# Editing a nanobody against an Andrewesvirinae phage protein

A lone phenylalanine stands out in this site, the only aromatic residue in a mostly helical patch of glutamates and smaller side chains. The target is a phage protein from Andrewesvirinae, possibly just one domain of it, and the binder is a 126-residue nanobody.

Target sequence: MVKTTNKQFMENLETSVAEGNNVKVHYENKYKNAVMIINGEVKEVTDNIELGQIRQFEQVIELVIAY

Starting nanobody: EVQLLESGGGLVQAGDSLRLSCAASGRTDSIYYMGWFRQAPGKEREFVAAILWRSGRTYYADSVKGRFTISRDNAKNTVYLQMNSLKPEDTAIYYCAADTRFSGIRERLKKGFDYWGQGTQVTVSS

Predicted starting complex, target first:
Amino acid sequence: MVKTTNKQFMENLETSVAEGNNVKVHYENKYKNAVMIINGEVKEVTDNIELGQIRQFEQVIELVIAY
Amino acid sequence: EVQLLESGGGLVQAGDSLRLSCAASGRTDSIYYMGWFRQAPGKEREFVAAILWRSGRTYYADSVKGRFTISRDNAKNTVYLQMNSLKPEDTAIYYCAADTRFSGIRERLKKGFDYWGQGTQVTVSS
């Protein structure tokens, strides 16, 4: 599990979806952190990320939000 | 809307290099892919190269791998196609294209991009 910057997280999310992977993001709204799961494997975490950035991709990922 | 303007086409000899440019304007913040396609007389338009706008990941047709390079300048909303070791079979109208619908690259190549330039002619003589 790798901690990345928000920029890297979003770039990796974009690339993973473009290459046909199954991408799931688990977002904890209270702490504003996210975990990216690619093809069932936890790959990346980031913090201090706004939900709105991730929602740009919500039509092409599985997004799970914990409030 | 997105508008695309190609430049840099011309007549060159086999083995030469040429660089195409495509400037995007309008609502460019919605672009997910930019790319190049080409169409030779009497043939179907074919994919050449594409780039993801955020990450910079690139994709190439097998026929141009190692010879062509797509790149971008996000500050200028411009993509480039550097074409090296040109062959007569590279002769075509080259179209810049952009897509604002995000999905996998294979789906986009199959369904096509949603914005297109007017094309620029590249002619490679032997």
């Amino acid at each position: 599990m790798v901690k990345t910057t928000n920029k890297q997280f979003m770039e990796n999310l974009e690339t993973s979806v473009a290459e046909g992977n199954n991408v799931k993001v688990h977002y904890e709204n209270k702490y504003k952190n996210a975990v990216m799961i690619i093809n069932g494997e936890v790959k990346e975490v980031t913090d201090n990320i706004e939900l709105g950035q991730i929602r740009q991709f919500e039509q092409v990922i599985e997004l799970v939000i914990a409030y | 809307e997105v508008q695309l303007l190609e430049s840099g086409g011309g007549l060159v000899q086999a083995g030469d290099s040429l660089r195409l440019s495509c400037a995007a304007s309008g609502r460019t913040d919605s672009i997910y892919y930019m790319g190049w396609f080409r169409q030779a007389p009497g043939k179907e338009r074919e994919f050449v190269a594409a780039i993801l706008w955020r990450s910079g990941r690139t994709y190439y047709a097998d026929s141009v791998k190692g010879r062509f390079t797509i790149s971008r300048d996000n500050a200028k909303n411009t993509v480039y196609l550097q074409m090296n070791s040109l062959k007569p079979e590279d002769t075509a109208i080259y179209y810049c294209a952009a897509d604002t619908r995000f999905s996998g690259i294979r789906e986009r190549l199959k369904k096509g991009f949603d914005y297109w330039g007017q094309g620029t002619q590249v002619t490679v003589s032997s």

Every structure and outcome here reflects a prediction model's view of the interface, and none is a laboratory measurement. Numbering runs sequentially along each chain, without an antibody scheme. Each mutant is built on and compared with the incumbent, the best design so far. The first incumbent is the starting nanobody, which the model cannot place confidently on the target.

## Leucine 52 to phenylalanine, tyrosine 59 to aspartate

This mutant scores below the starting design. Its CDR2 gains an aromatic ring at one position and trades a ring for a negative charge at another. Neither design docks convincingly, so contacts cannot explain the difference.

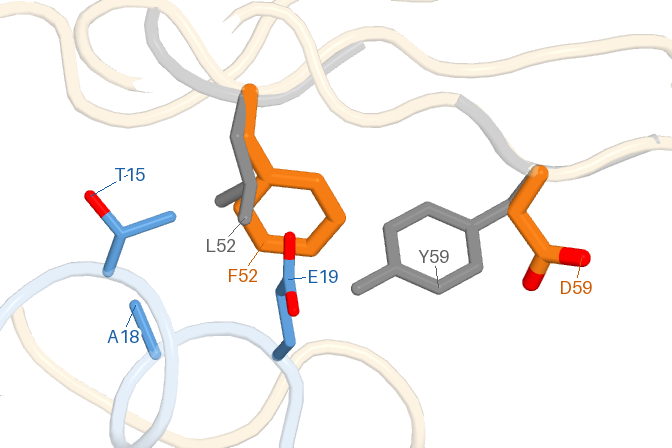
Leucine 52 to phenylalanine and tyrosine 59 to aspartate near target Thr15, Ala18 and Glu19, with the old binder laid onto the new pose, old side chains gray, new ones orange and target residues blue. In every panel, a dashed line is a polar contact in that particular model; the text goes by what most predictions agree on, which may be fewer bonds.

## Arginine 54 to proline, glycine 104 to isoleucine

Together these edits are expected to hurt. Proline removes a positive charge and constrains CDR2, while isoleucine adds bulk to CDR3. Either could be costly, but the pose remains too uncertain to say.

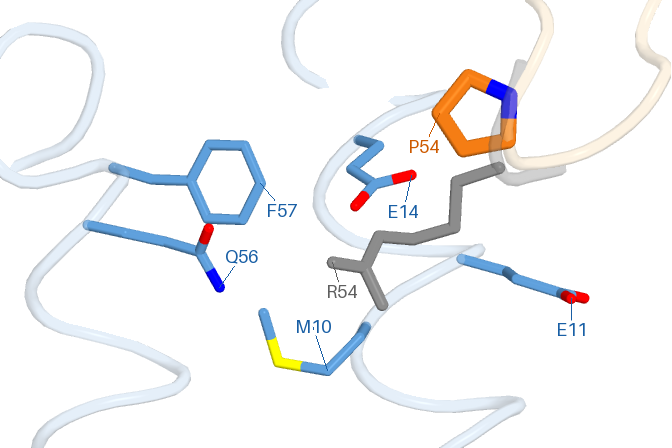
Arginine 54 to proline, with target Glu11, Glu14 and Phe57.

## Arginine 54 to aspartate, phenylalanine 102 to tyrosine

The pair is predicted to bind worse than the start, again without a reliable pose. Both mutants lacking the binder's Arg54 fall behind, which may mean this acidic site favors its positive charge, though neither tests that edit alone.

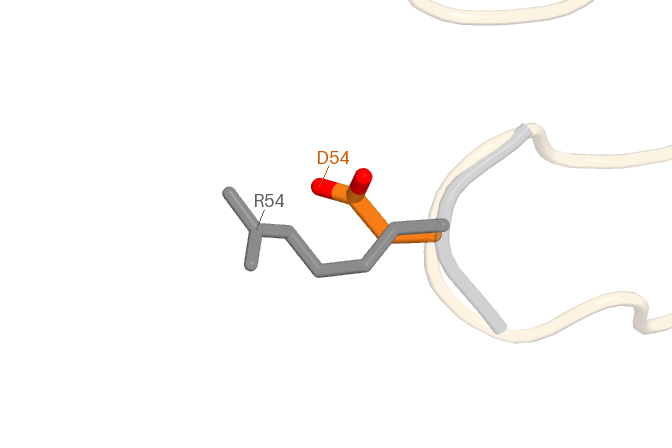
Arginine 54 to aspartate, with the old binder laid onto the new pose and no target residue near enough to draw.

## Tyrosine 33 to isoleucine, leucine 52 to phenylalanine, tyrosine 59 to glutamine

This combination is expected to reduce affinity. Two tyrosine rings disappear and binder position 52 grows larger, but the placement is still unsettled and no single edit can be blamed. The starting design remains the incumbent.

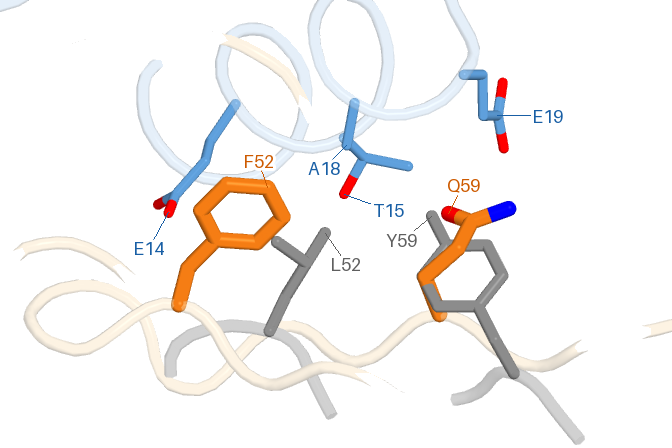
Leucine 52 to phenylalanine and tyrosine 59 to glutamine, with target Glu14, Thr15, Ala18 and Glu19.

## Serine 55 to valine

This mutant scores far above the start and becomes the incumbent. A confident pose appears, with the binder's Val55 in CDR2 resting against target Glu11 and Glu14.

Glutamate carries its charge at the tip of a short hydrocarbon stem, and residues three apart lie on the same side of a helix. Valine probably covers these neighboring stems better than the small, polar serine can.

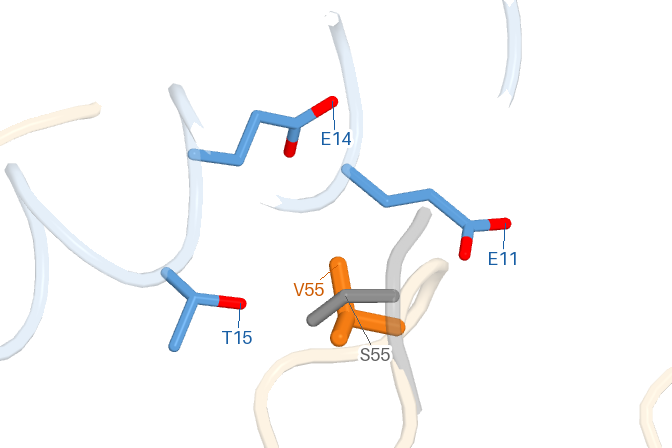
Serine 55 to valine, with target Glu11, Glu14 and Thr15.

## Tyrosine 32 to tryptophan

The mutant scores about level with the incumbent, so the edit is not kept. In CDR1, the old and new rings both lie against target Phe57. The larger ring finds no additional partner in this design, which may explain the tie.

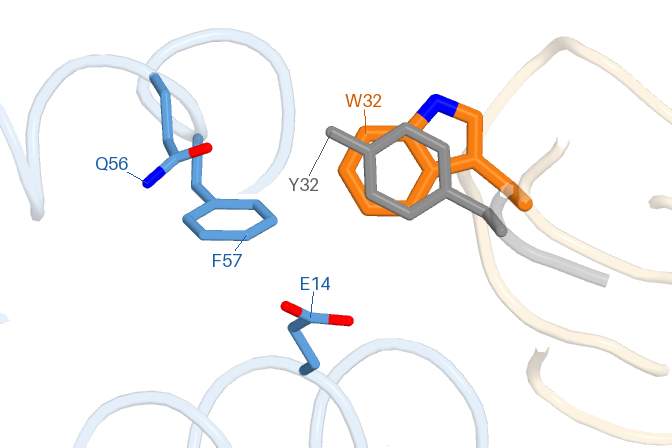
Tyrosine 32 to tryptophan, with target Glu14, Gln56 and Phe57.

## Tyrosine 59 to phenylalanine, serine 103 to glycine

These edits are expected to enhance affinity, and both carry forward. The binder's Tyr59 touches target Glu19 and forms a hydrogen bond with it. Phe59 gives up that bond but contacts both Ala18 and Glu19, and the binder's Arg57 now also leans on Glu19. In CDR3, Gly103 only grazes target Val17, Ala18 and Val60, as serine does.

Closer nonpolar packing may outweigh the lost hydrogen bond, although glycine's effect on the loop could also contribute.

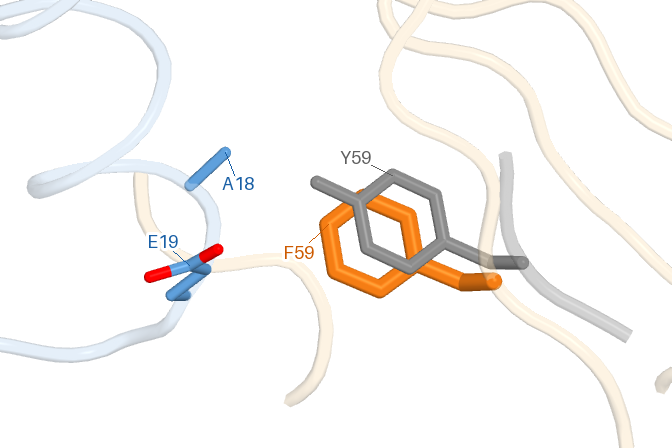
Tyrosine 59 to phenylalanine, with target Ala18 and Glu19.

## Valine 55 to lysine

The lysine mutant is predicted to bind far worse. Valine's contacts with target Glu11 and Glu14 give way to an uncertain pose. A positive charge looks attractive beside glutamates, yet this position seems to need compact nonpolar shape, which a long, flexible lysine lacks.

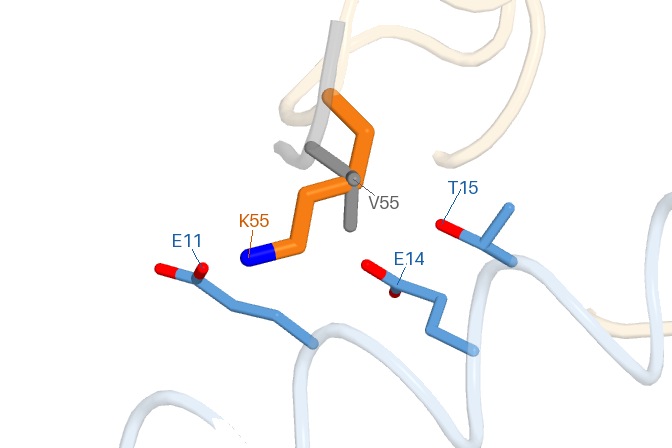
Valine 55 to lysine, with target Glu11, Glu14 and Thr15.

## Valine 55 to glutamate, phenylalanine 102 to leucine

This pair scores far below the incumbent, and the model again loses confidence in the pose. Glutamate puts a negative charge where valine meets target Glu11 and Glu14, inviting repulsion. Leucine replaces a CDR3 ring that contacts target Glu14, Val17, Phe57 and Val60. Either edit could account for the drop.

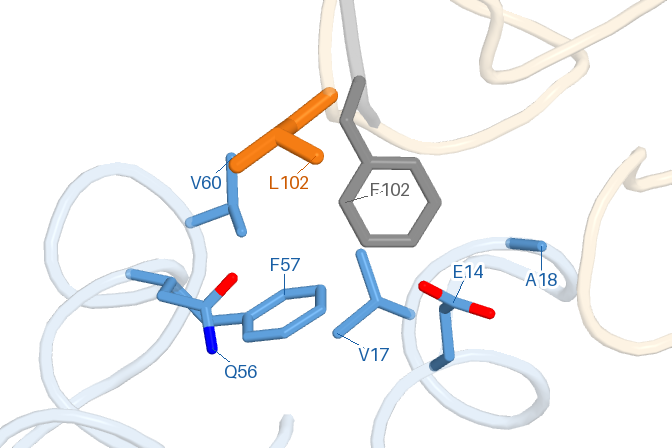
Phenylalanine 102 to leucine, with target Glu14, Val17, Phe57 and Val60.

## Valine 55 to histidine, isoleucine 105 to leucine

The two edits are expected to hurt. The binder's His55 keeps valine's partners, reaches target Thr15 and adds a hydrogen bond to Glu14. Around it, however, binder Leu52 shifts from Glu14 to Thr15, and binder Arg57 loses Thr15. In CDR3, Leu105 retains isoleucine's backbone hydrogen bond with target Ala18.

Histidine may crowd its neighbors, though leucine could share the cost. An extra hydrogen bond does not guarantee a better interface.

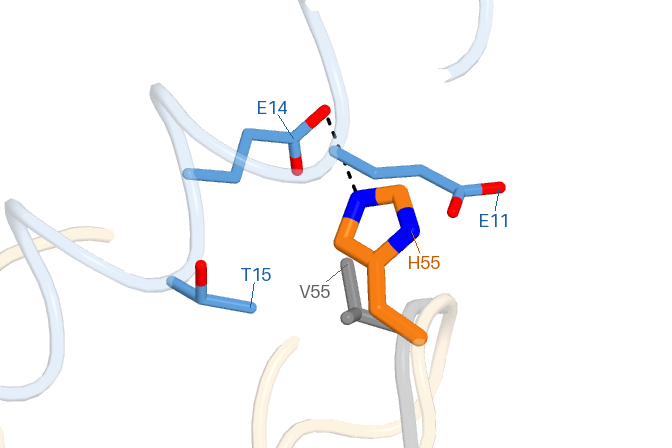
Valine 55 to histidine, with target Glu11, Glu14 and Thr15.

## Tyrosine 32 to tryptophan, tyrosine 33 to phenylalanine, glycine 104 to serine

This mutant is predicted to bind better and takes over as incumbent. The binder's Trp32 now extends beyond target Phe57 to Glu14 and Val17, both of which binder Phe102 releases. Phe33 sits on target Ala18, as tyrosine does. Ser104 brushes target Glu19 and Gly20 in addition to glycine's faint contacts with Val17 and Ala18.

Tryptophan alone made no clear difference in an earlier incumbent, so its broader reach may depend on the surrounding edits. The gain belongs to the three together.

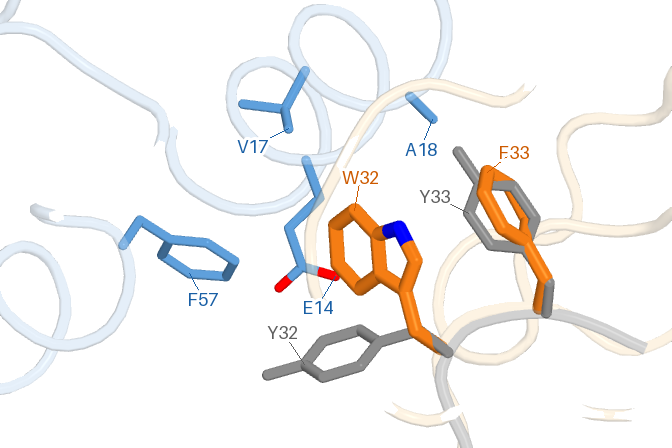
Tyrosine 32 to tryptophan and tyrosine 33 to phenylalanine, with target Glu14, Val17, Ala18 and Phe57.

## Serine 104 to histidine

Histidine here is expected to reduce affinity. It presses on target Gly20 but gives up serine's light touches on Val17, Ala18 and Glu19, while binder Trp32 picks up Ala18. A small residue probably fits better where the target helix ends, consistent with the earlier setback involving isoleucine here.

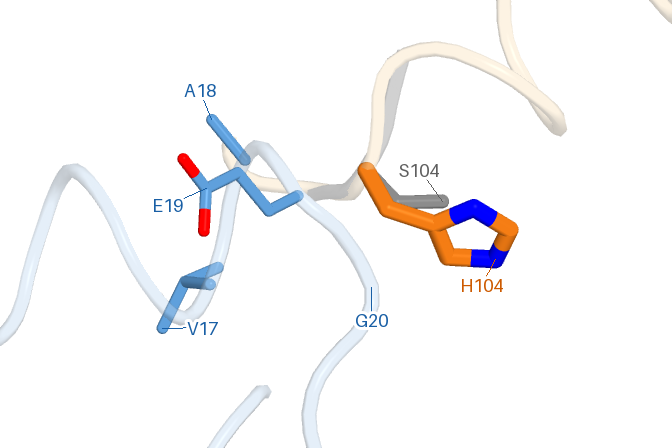
Serine 104 to histidine, with target Val17, Ala18, Glu19 and Gly20.

## Leucine 52 to isoleucine, serine 104 to aspartate

The mutant scores far below the incumbent. The binder's Ile52 keeps target Ala18 but loses leucine's contact with Glu14, and Asp104 settles against Gly20 alone. Binder Trp32 gains Ala18 and a hydrogen bond to Glu14 but leaves target Phe57, while binder Phe59 loses Ala18.

Isoleucine's earlier branching may disturb the packing, and aspartate brings negative charge toward an acidic surface. Their effects cannot be separated.

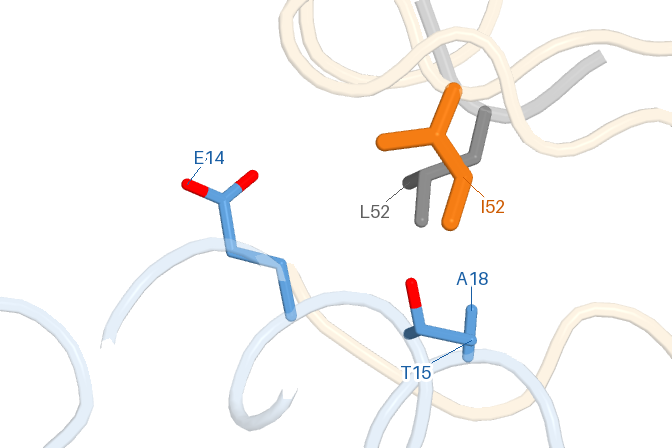
Leucine 52 to isoleucine, with target Glu14, Thr15 and Ala18.

## Phenylalanine 102 to methionine, isoleucine 105 to serine

This pair is predicted to bind far worse, which the contacts do little to explain. The binder's Met102 still meets target Phe57 and Val60. Ser105 keeps the backbone hydrogen bond with target Ala18 and adds another to that residue's backbone. Losing a rigid ring and a branched hydrophobic side chain may loosen CDR3.

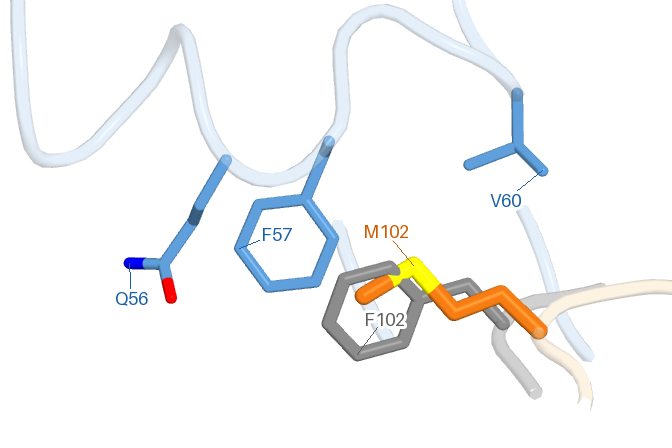
Phenylalanine 102 to methionine, with target Gln56, Phe57 and Val60.

## Aspartate 29 to serine, arginine 101 to glutamate

These edits are expected to help, and both join the incumbent. Neither position, in CDR1 and CDR3 respectively, holds a steady contact with the target before or after. The visible change is that binder Trp32 gains target Ala18. Any benefit is probably indirect, perhaps through loop shape, since the binder's more negative net charge would hardly attract this site.

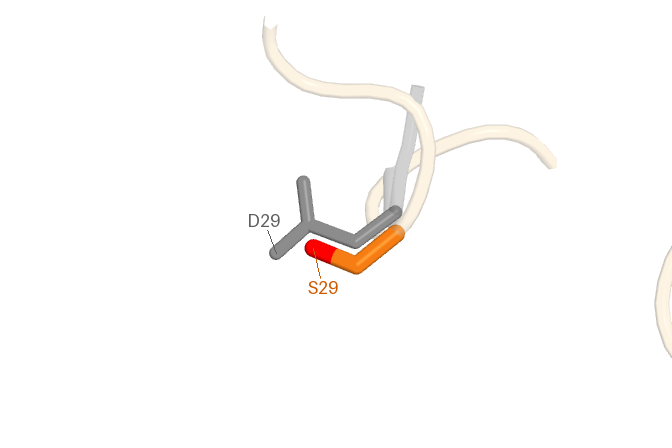
Aspartate 29 to serine, with no target residue near enough to draw.

## Valine 55 to threonine, phenylalanine 59 to isoleucine

The combination is expected to reduce affinity sharply. The binder's Thr55 keeps target Glu11 but loses Glu14, while Ile59 retains the ring's partners, Ala18 and Glu19. Binder Trp32 withdraws from Glu14, Val17 and Ala18, and binder Phe102 returns to Glu14 and Val17.

Threonine resembles valine with a hydroxyl in place of a methyl, so polarity may again be costly here. The missing ring at 59 could matter too.

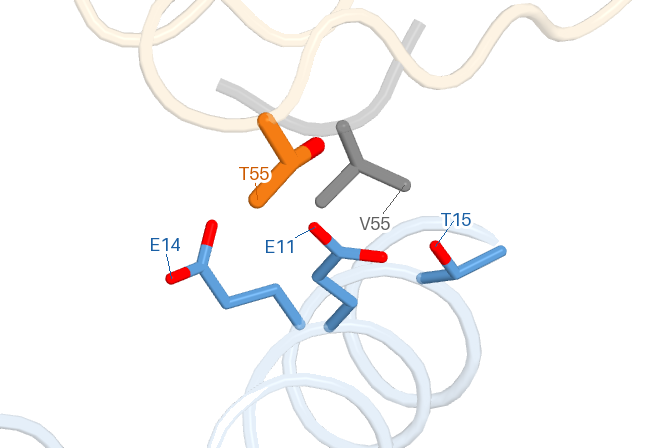
Valine 55 to threonine, with target Glu11, Glu14 and Thr15.

## The overall best design

The best design is the incumbent formed by aspartate 29 to serine and arginine 101 to glutamate. It also carries Trp32, Phe33, Val55, Phe59, Gly103 and Ser104, scores far above the start and has a confident predicted interface.

Final nanobody: EVQLLESGGGLVQAGDSLRLSCAASGRTSSIWFMGWFRQAPGKEREFVAAILWRVGRTFYADSVKGRFTISRDNAKNTVYLQMNSLKPEDTAIYYCAADTEFGSIRERLKKGFDYWGQGTQVTVSS

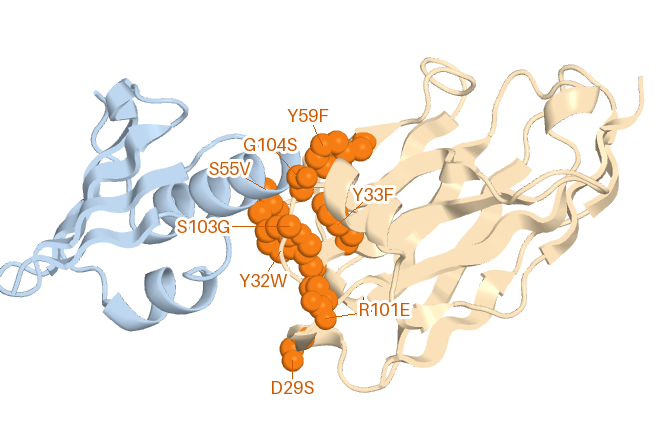
The final complex, with the target pale blue, the binder pale orange and side chains that differ from the start as orange spheres.

## What this target wants

The predictions favor nonpolar cover along the target helix from Glu11 to Glu19. The clearest preference is for compact valine at binder position 55, against target Glu11 and Glu14. Binder Leu52, Phe33 and Phe59 gather around target Ala18. Aromatic rings also suit binder positions 32 and 102, where tryptophan bridges that helix and target Phe57, and phenylalanine meets target Phe57 and Val60.

Positive charge appears useful at binder Arg54 and Arg57, which form modelled salt bridges with target Glu14 and Glu19 respectively. In CDR3, the predictions favor small residues at 103 and 104 and retaining Ile105, whose backbone forms a hydrogen bond with target Ala18.

They disfavor charged or polar residues at binder position 55, bulk or negative charge at 104, replacing Leu52, and losing the rings at 59 and 102, although much of this evidence comes from combined edits. Extra hydrogen bonds do not appear to make up for disturbed packing.